# Shaping a minibinder for a Rieske domain protein

The starting design was a helical minibinder of 94 residues, set against a Rieske domain-containing protein from Pseudomonadales. Every structure and binding outcome described here was computed, and none was measured.

Target sequence: MFVPLERLLNLEEGYRQRFLIKGLPIVLMVIEGKHILFEDRCPHQGASLFQGALTSDSIRCPRHGFEFDVHTGKAVNANCPELKLLNPAYERDRIGIDL

Starting binder sequence: SMSKKQIDQVFLLIYEVRGKYRHLKGEKGKELRIKGLDELYDMLKKYGASKELKEMVKEHKKTFEEKDLTAEEIKEAGRELSDKLLKEAEEAEQ

Structure prediction before any mutation:
């Protein structure tokens, strides 16, 4: 089932928004024209990454400073579990996710 | 008439032409947007889109060639195309 998040025409470079879908926090970002979706829960201890600083293609967890590559989910400065990436889906004028 | 997959592809191309790079300044940005409108027209023609939608793309291209539009004006032109396509898709489902 397609769950819409945003109108495509509202997206632009640097877009970042948080959505709560049936209790699941999700972040949508646009980086170099690419649509990045991830579960907004730091793999380390579950902190939100939404306010995290973005450097190059890595987002930094504000609680303990773990950094995750937003394209692969891999931690870049520590040995910890990967960020859970989600696949964007598209239907008509919307970007969203398939559940 | 266009399939669901073709309609989704057109929405994505409208986003690319009118949304994704609307803040890209200078001649390169304008060139990309004009080229994108040509691609959009060709896609609409190939997919058998309505005459009205094809004519809207032609009018938007003329306007863009004659004026330097702001990012907001570029986005709004994309919204006009997107809204028209959405309405046609909804009417076809009725």
């Amino acid at each position: 089932m397609f769950v819409p998040l945003e109108r495509l025409l509202n997206l632009e470079e640097g877009y970042r928004q948080r959505f709560l879908i049936k209790g699941l926090p999700i972040v949508l970002m646009v980086i170099e024209g690419k649509h990045i979706l991830f579960e907004d829960r730091c793999p380390h201890q579950g902190a939100s990454l939404f306010q995290g600083a973005l450097t190059s293609d890595s987002i930094r967890c504000p609680r303990h400073g773990f950094e995750f590559d937003v394209h692969t989910g891999k931690a870049v400065n520590a040995n910890c579990p990967e960020l859970k990436l989600l696949n964007p889906a598209y239907e008509r004028d919307r970007i969203g996710i398939d559940l | 008439s266009m399939s669901k997959k073709q309609i989704d592809q057109v929405f994505l191309l409208i986003y690319e032409v009118r949304g994704k790079y609307r803040h890209l300044k200078g001649e390169k940005g304008k060139e990309l947007r004009i080229k994108g409108l040509d691609e959009l027209y060709d896609m609409l023609k190939k997919y058998g889109a309505s005459k009205e939608l094809k004519e809207m793309v032609k009018e938007h291209k003329k306007t863009f060639e004659e004026k330097d539009l702001t990012a907001e004006e570029i986005k709004e032109a994309g919204r006009e195309l997107s809204d028209k396509l959405l309405k046609e898709a909804e009417e076809a489902e009725q």

The binder sat on the target mainly through helices 1 and 4. Along helix 1, D8 and F11 lay against the target's E91–D93 stretch, L12 met target L8 and Y90, and K20 rested on target G33. Binder Y15 nestled among target L8, L11 and H35, hydrogen bonding to the histidine.

In the following loop, R22 bonded to the backbone of target L11 and formed a salt bridge with target E12, which also hydrogen bonded to binder H23. On helix 4, K75 and R79 hydrogen bonded to target N10, while D83 and E93 formed salt bridges with target R7 and R92, respectively.

Each mutant carried one or more swaps in the binder and was compared with the incumbent, the best design so far.

## 1. Q9K

Q9K left predicted affinity about the same, and the starting design stayed the incumbent. Neither glutamine nor lysine at this helix 1 position kept a lasting contact with the target, so the added charge had no evident partner. Binder R22 lost its hydrogen bond to the target L11 backbone, apparently at little cost.

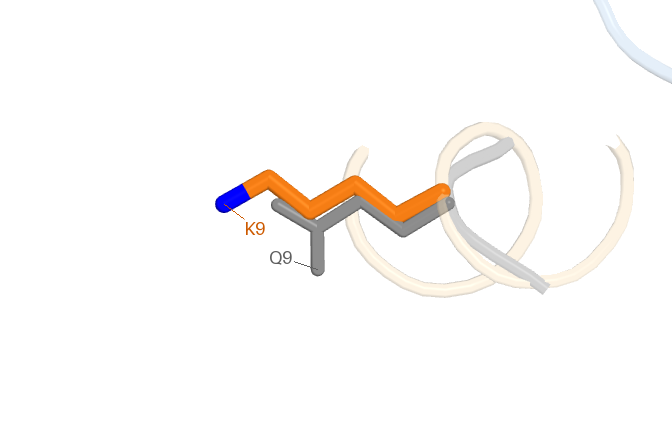
The Q9K site, with the old side chain in gray and the new in orange; target residues, blue in these close-ups, are too distant to appear here. These views use one predicted model apiece and draw its polar contacts as dashes; the discussion ignores those that don't recur across predictions.

## 2. K20H

K20H was disfavored by the calculation. Histidine still lay against target G33, as lysine had, but the nearby binder loop lost its hydrogen bonds from R22 to the target L11 backbone and from H23 to target E12. A rigid ring in place of a flexible chain near the end of helix 1 may have shifted that loop.

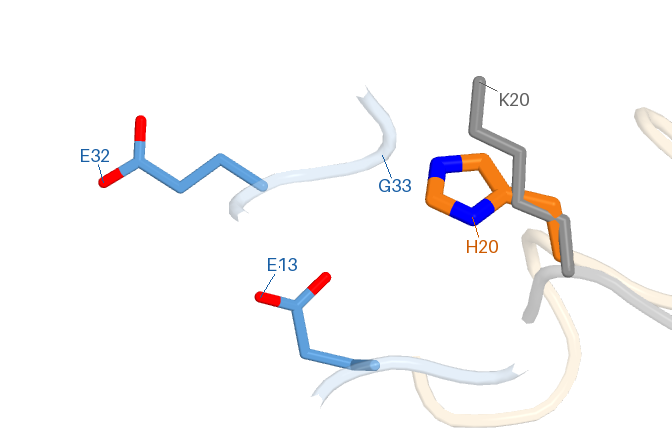
K20H with target E13, E32 and G33.

## 3. K20T

With K20T, predicted affinity was lower. The short threonine no longer held contact with target G33, and the same loop hydrogen bonds disappeared. Binder R18 gained contact with target L9 and bonds to the backbone of target L8 and L9, without making up the difference. Both replacements suggested that lysine's length or charge helped position the loop.

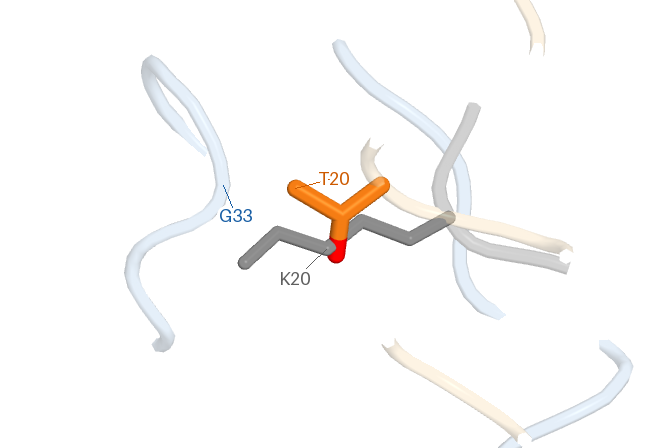
K20T beside target G33.

## 4. I14L

I14L was expected to reduce affinity sharply. The original isoleucine on helix 1 only grazed target L9, yet the leucine mutant could not be placed reliably on the target. So faint a contact does not explain the result. The side chains differ only in branching, which may have mattered for packing within the binder.

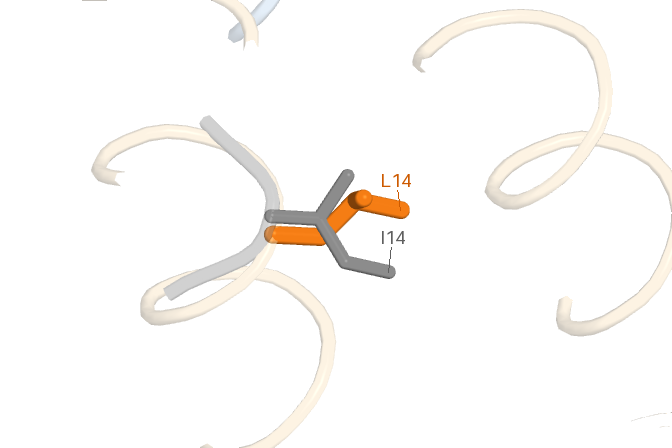
The I14L site, with no target residue near enough to draw.

## 5. Y15I+D83W

The modelled interface deteriorated severely with Y15I+D83W, and no dependable binding arrangement emerged. Isoleucine removed the aromatic ring that had fitted against target L8, L11 and H35, along with the hydroxyl available to bond with H35. On helix 4, tryptophan removed the negative charge paired with target R7. Either swap, or both, could have been responsible.

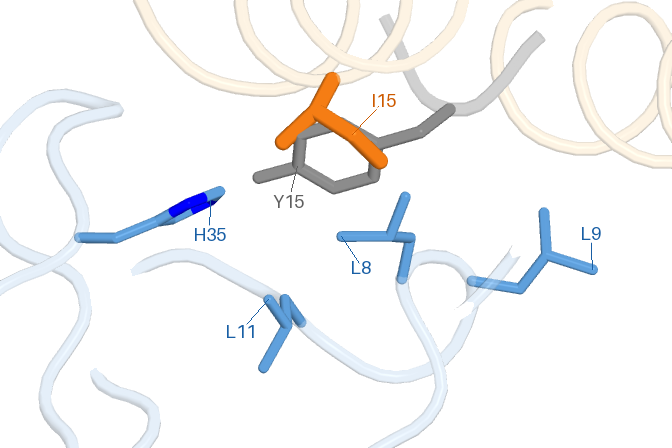
Y15I among target L8, L9, L11 and H35.

## 6. Y15M+E93Q

Predicted affinity was far lower for Y15M+E93Q, whose position on the target was uncertain. Methionine is hydrophobic but cannot reproduce tyrosine's flat ring or its hydrogen bond to target H35. Glutamine keeps roughly the shape of glutamate without the charge needed for the salt bridge to target R92. The effects could not be separated.

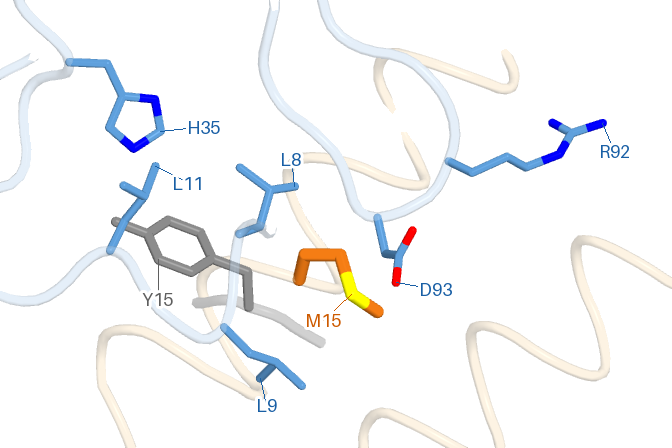
Y15M, shown with target L8, L9, L11, H35, R92 and D93.

## 7. L12V+Y15L

The calculation strongly disfavored L12V+Y15L and gave no trustworthy placement. Both swaps shrank helix 1 side chains that had covered the patch formed by target L8, L11, H35 and Y90. Every mutant lacking binder Y15 had now fared badly, which pointed to that tyrosine as an anchor, although it was never changed alone.

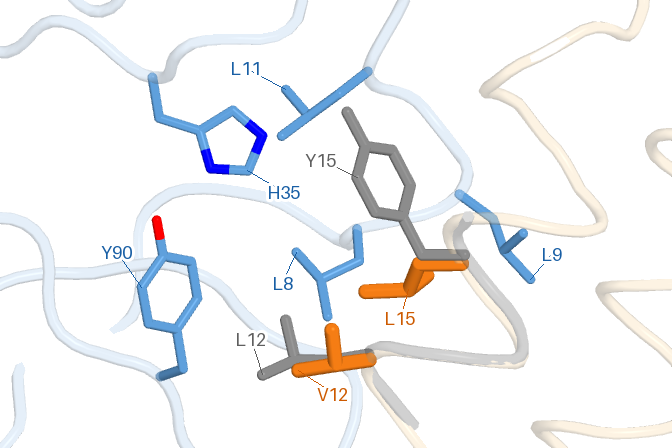
L12V+Y15L laid onto the earlier design's pose, with target L8, L9, L11, H35 and Y90.

## 8. H23K+L86D

For H23K+L86D, predicted affinity fell steeply, and the binding geometry was left unresolved. Binder H23 had hydrogen bonded to target E12, while L86 on helix 4 had brushed target R92 and D93. An aspartate there might have been repelled by target D93 or disturbed the binder's own packing, but losing the histidine could also have contributed.

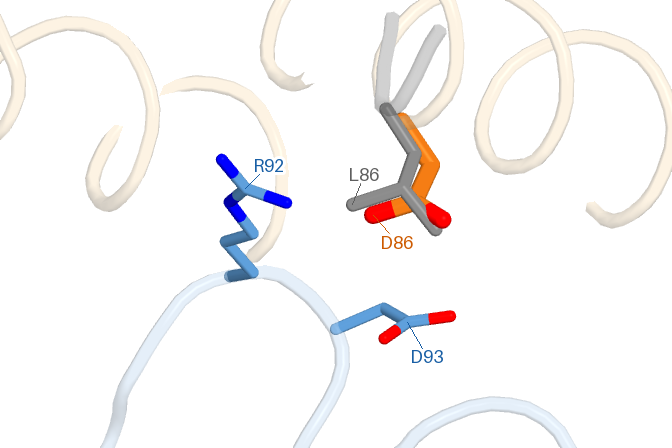
L86D near target R92 and D93.

## 9. L12Y

L12Y was expected to enhance affinity, and this mutant became the incumbent. Tyrosine kept the leucine's contacts with target L8 and Y90 and also reached target H35. The larger aromatic side chain probably covered this patch more fully, one helical turn from binder Y15. No new hydrogen bond appeared, so packing was the likelier source of the gain.

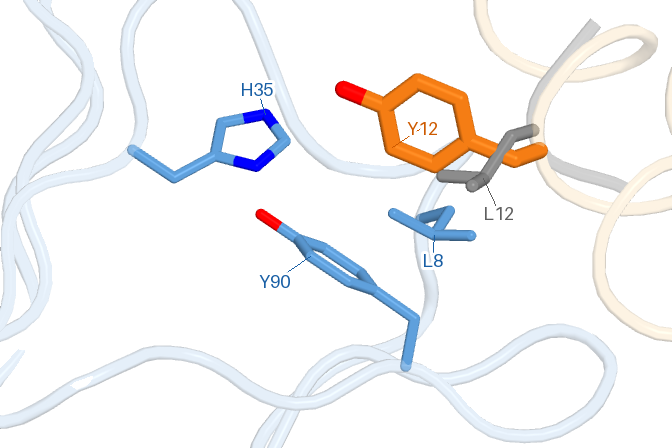
L12Y with target L8, H35 and Y90.

## 10. I14G

I14G made the modelled interface deteriorate greatly. Glycine gave up the light touch on target L9, and binder R22 lost its bond to the target L11 backbone. Binder R79 no longer sat near the like charge of target R7, but any relief was outweighed. Since leucine had also fared poorly here, isoleucine's particular shape plausibly supported helix 1, and glycine's flexibility may have loosened it further.

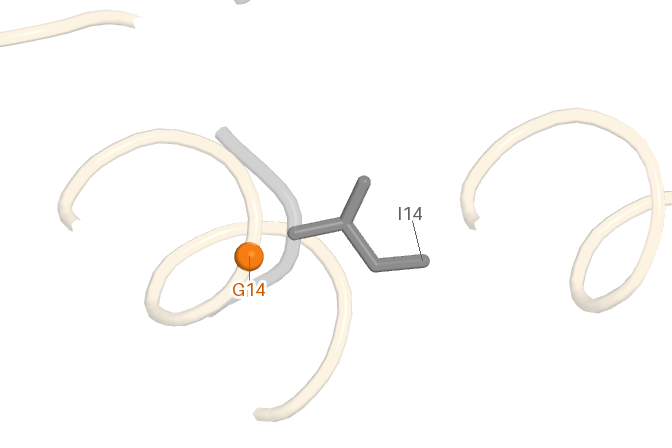
The I14G site, with no target residue within drawing range.

## 11. S82A

Predicted affinity dropped with S82A. Serine on helix 4 had lightly touched target L9 and D93, whereas alanine retained only the touch on L9. The hydroxyl may have suited the polar surroundings of the target's aspartate, though such marginal contacts offer only a weak explanation.

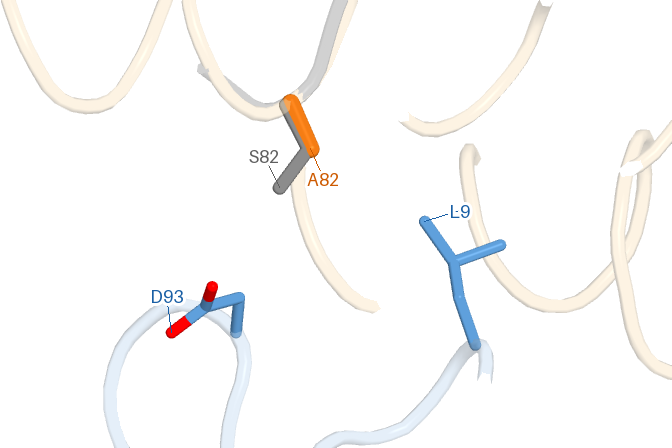
S82A alongside target L9 and D93.

## 12. I34E

The calculation favored I34E, which joined L12Y in the incumbent. This helix 2 position had no persistent contact with the target before or after, so the contacts do not account for the gain. One possibility is that a charged side chain suited this part of the binder better than a hydrophobic one.

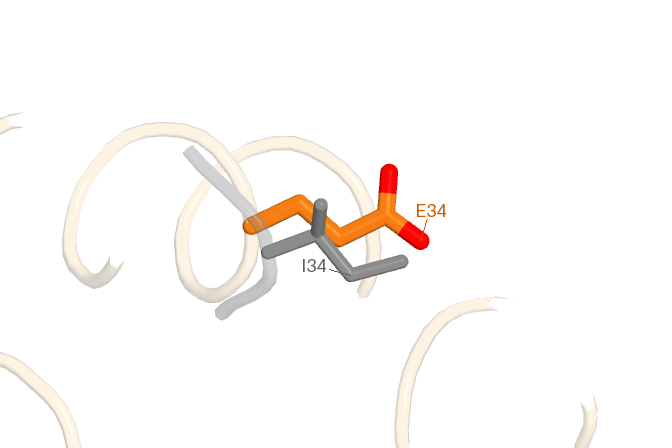
The I34E site, too far from the target for any of its residues to be shown.

## 13. Y12L

Y12L was expected to reduce affinity, so the tyrosine stayed. Restoring leucine preserved the contacts with target L8 and Y90 but gave up target H35. This mirrored the earlier result, now with E34 present in the binder, and strengthened the inference that reaching the histidine was useful.

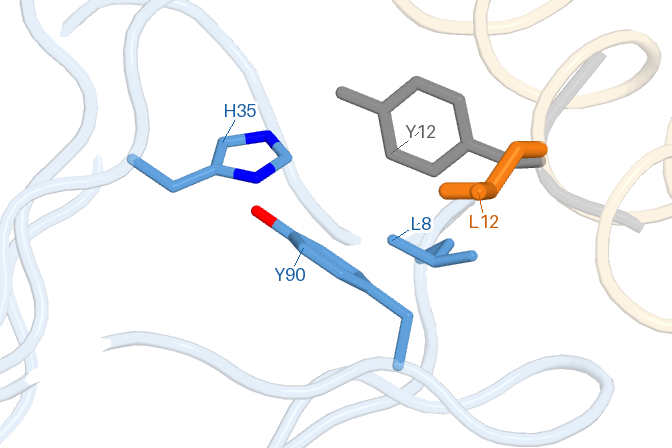
Y12L with target L8, H35 and Y90.

## 14. H60M

The modelled interface deteriorated with H60M. Neither residue at this helix 3 position engaged the target steadily, yet contacts changed elsewhere. Binder K20 left target G33, and binder R22 and H23 lost their hydrogen bonds to target L11 and E12. Binder R18 instead settled against target L9 and bonded to its backbone. The pattern resembled K20T, suggesting that a change within the binder had shifted the end of helix 1 and its loop.

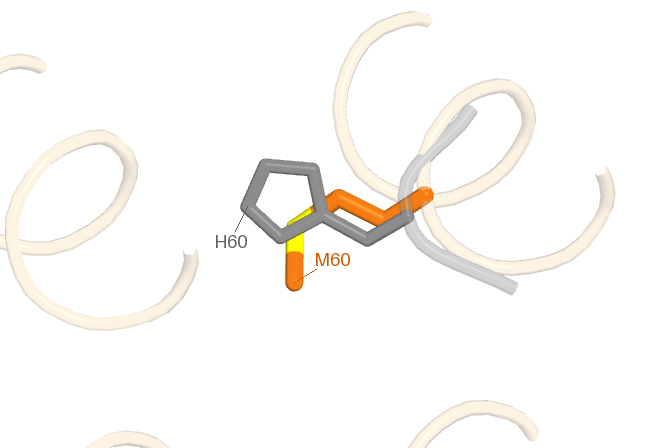
The H60M site, with no target residue close enough to include.

## 15. R18F+K75V

Predicted affinity was higher with R18F+K75V, and both swaps entered the incumbent. On helix 1, phenylalanine only skimmed target L9, as arginine had. On helix 4, valine traded lysine's hydrogen bond to target N10 for a nonpolar contact with L9. Binder R22 also lost its salt bridge to target E12. More hydrophobic surroundings for target L9 may have outweighed those polar losses, but neither swap was tested alone.

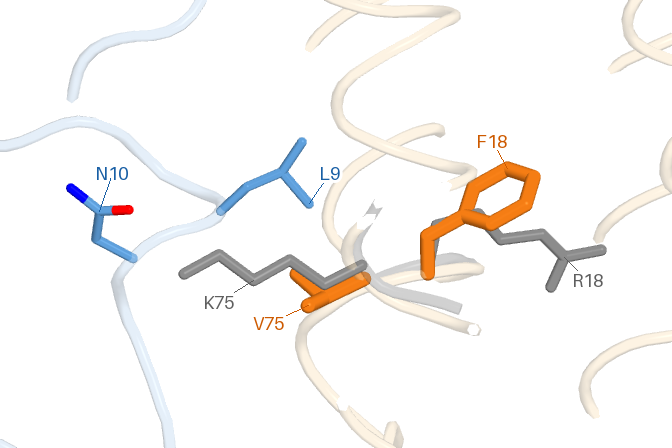
R18F+K75V with target L9 and N10.

## 16. R79F+A89Y

R79F+A89Y left predicted affinity essentially unchanged and was not carried forward. Phenylalanine removed the close approach of like charges between binder R79 and target R7 and lay against target R7 and L9, but it sacrificed the hydrogen bond to target N10. Farther along helix 4, tyrosine leaned on target R92, which alanine had scarcely reached. The added packing and the lost bond may have offset each other.

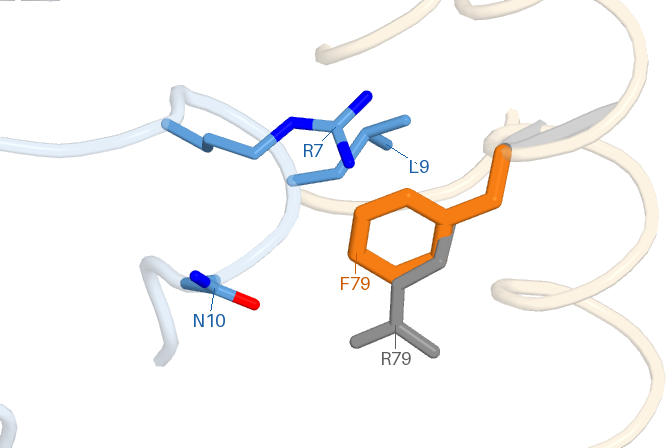
R79F next to target R7, L9 and N10.

## The final design

The best design was mutant 15, carrying L12Y+R18F+I34E+K75V relative to the start. Its predicted affinity was far higher than the starting design's, and its interface was modelled with confidence. Most original contacts remained, while binder R22 bonded to the backbone of both target L9 and L11, and binder L86 rested against target R92.

Final binder sequence: SMSKKQIDQVFYLIYEVFGKYRHLKGEKGKELREKGLDELYDMLKKYGASKELKEMVKEHKKTFEEKDLTAEEIVEAGRELSDKLLKEAEEAEQ

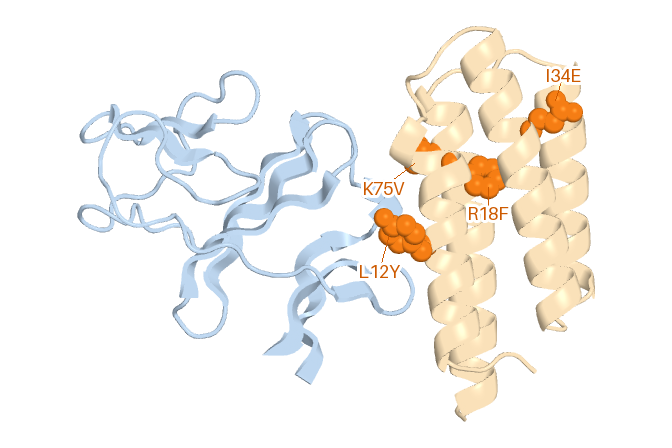
The whole final complex, with the target in pale blue, the binder in pale orange and side chains that differ from the start as orange spheres.

## What this target wants from a binder

The predictions favor aromatic side chains over the patch formed by target L8, L11, H35 and Y90. Tyrosine at binder position 12 has the clearest support, having beaten leucine in both directions. Binder Y15 appears to need its ring and hydroxyl, though that evidence comes from paired swaps. Near target L9, the calculation favors hydrophobic F18 and V75 as a pair.

Around this center, the favored design keeps binder K20 against target G33, R22 bonded to the target backbone and H23 bonded to target E12. Acidic D83 and E93 on the binder face target R7 and R92, with nonpolar L86 also beside R92. Binder D8 and F11 cover target E91–D93, but were never varied.

The predictions argue against smaller side chains at binder positions 12 and 15, and against changes that pull H23 away from target E12. They also favor keeping I14, H60 and S82 and placing glutamate at position 34, so avoid treating a binder residue as freely replaceable just because it makes little or no contact with the target.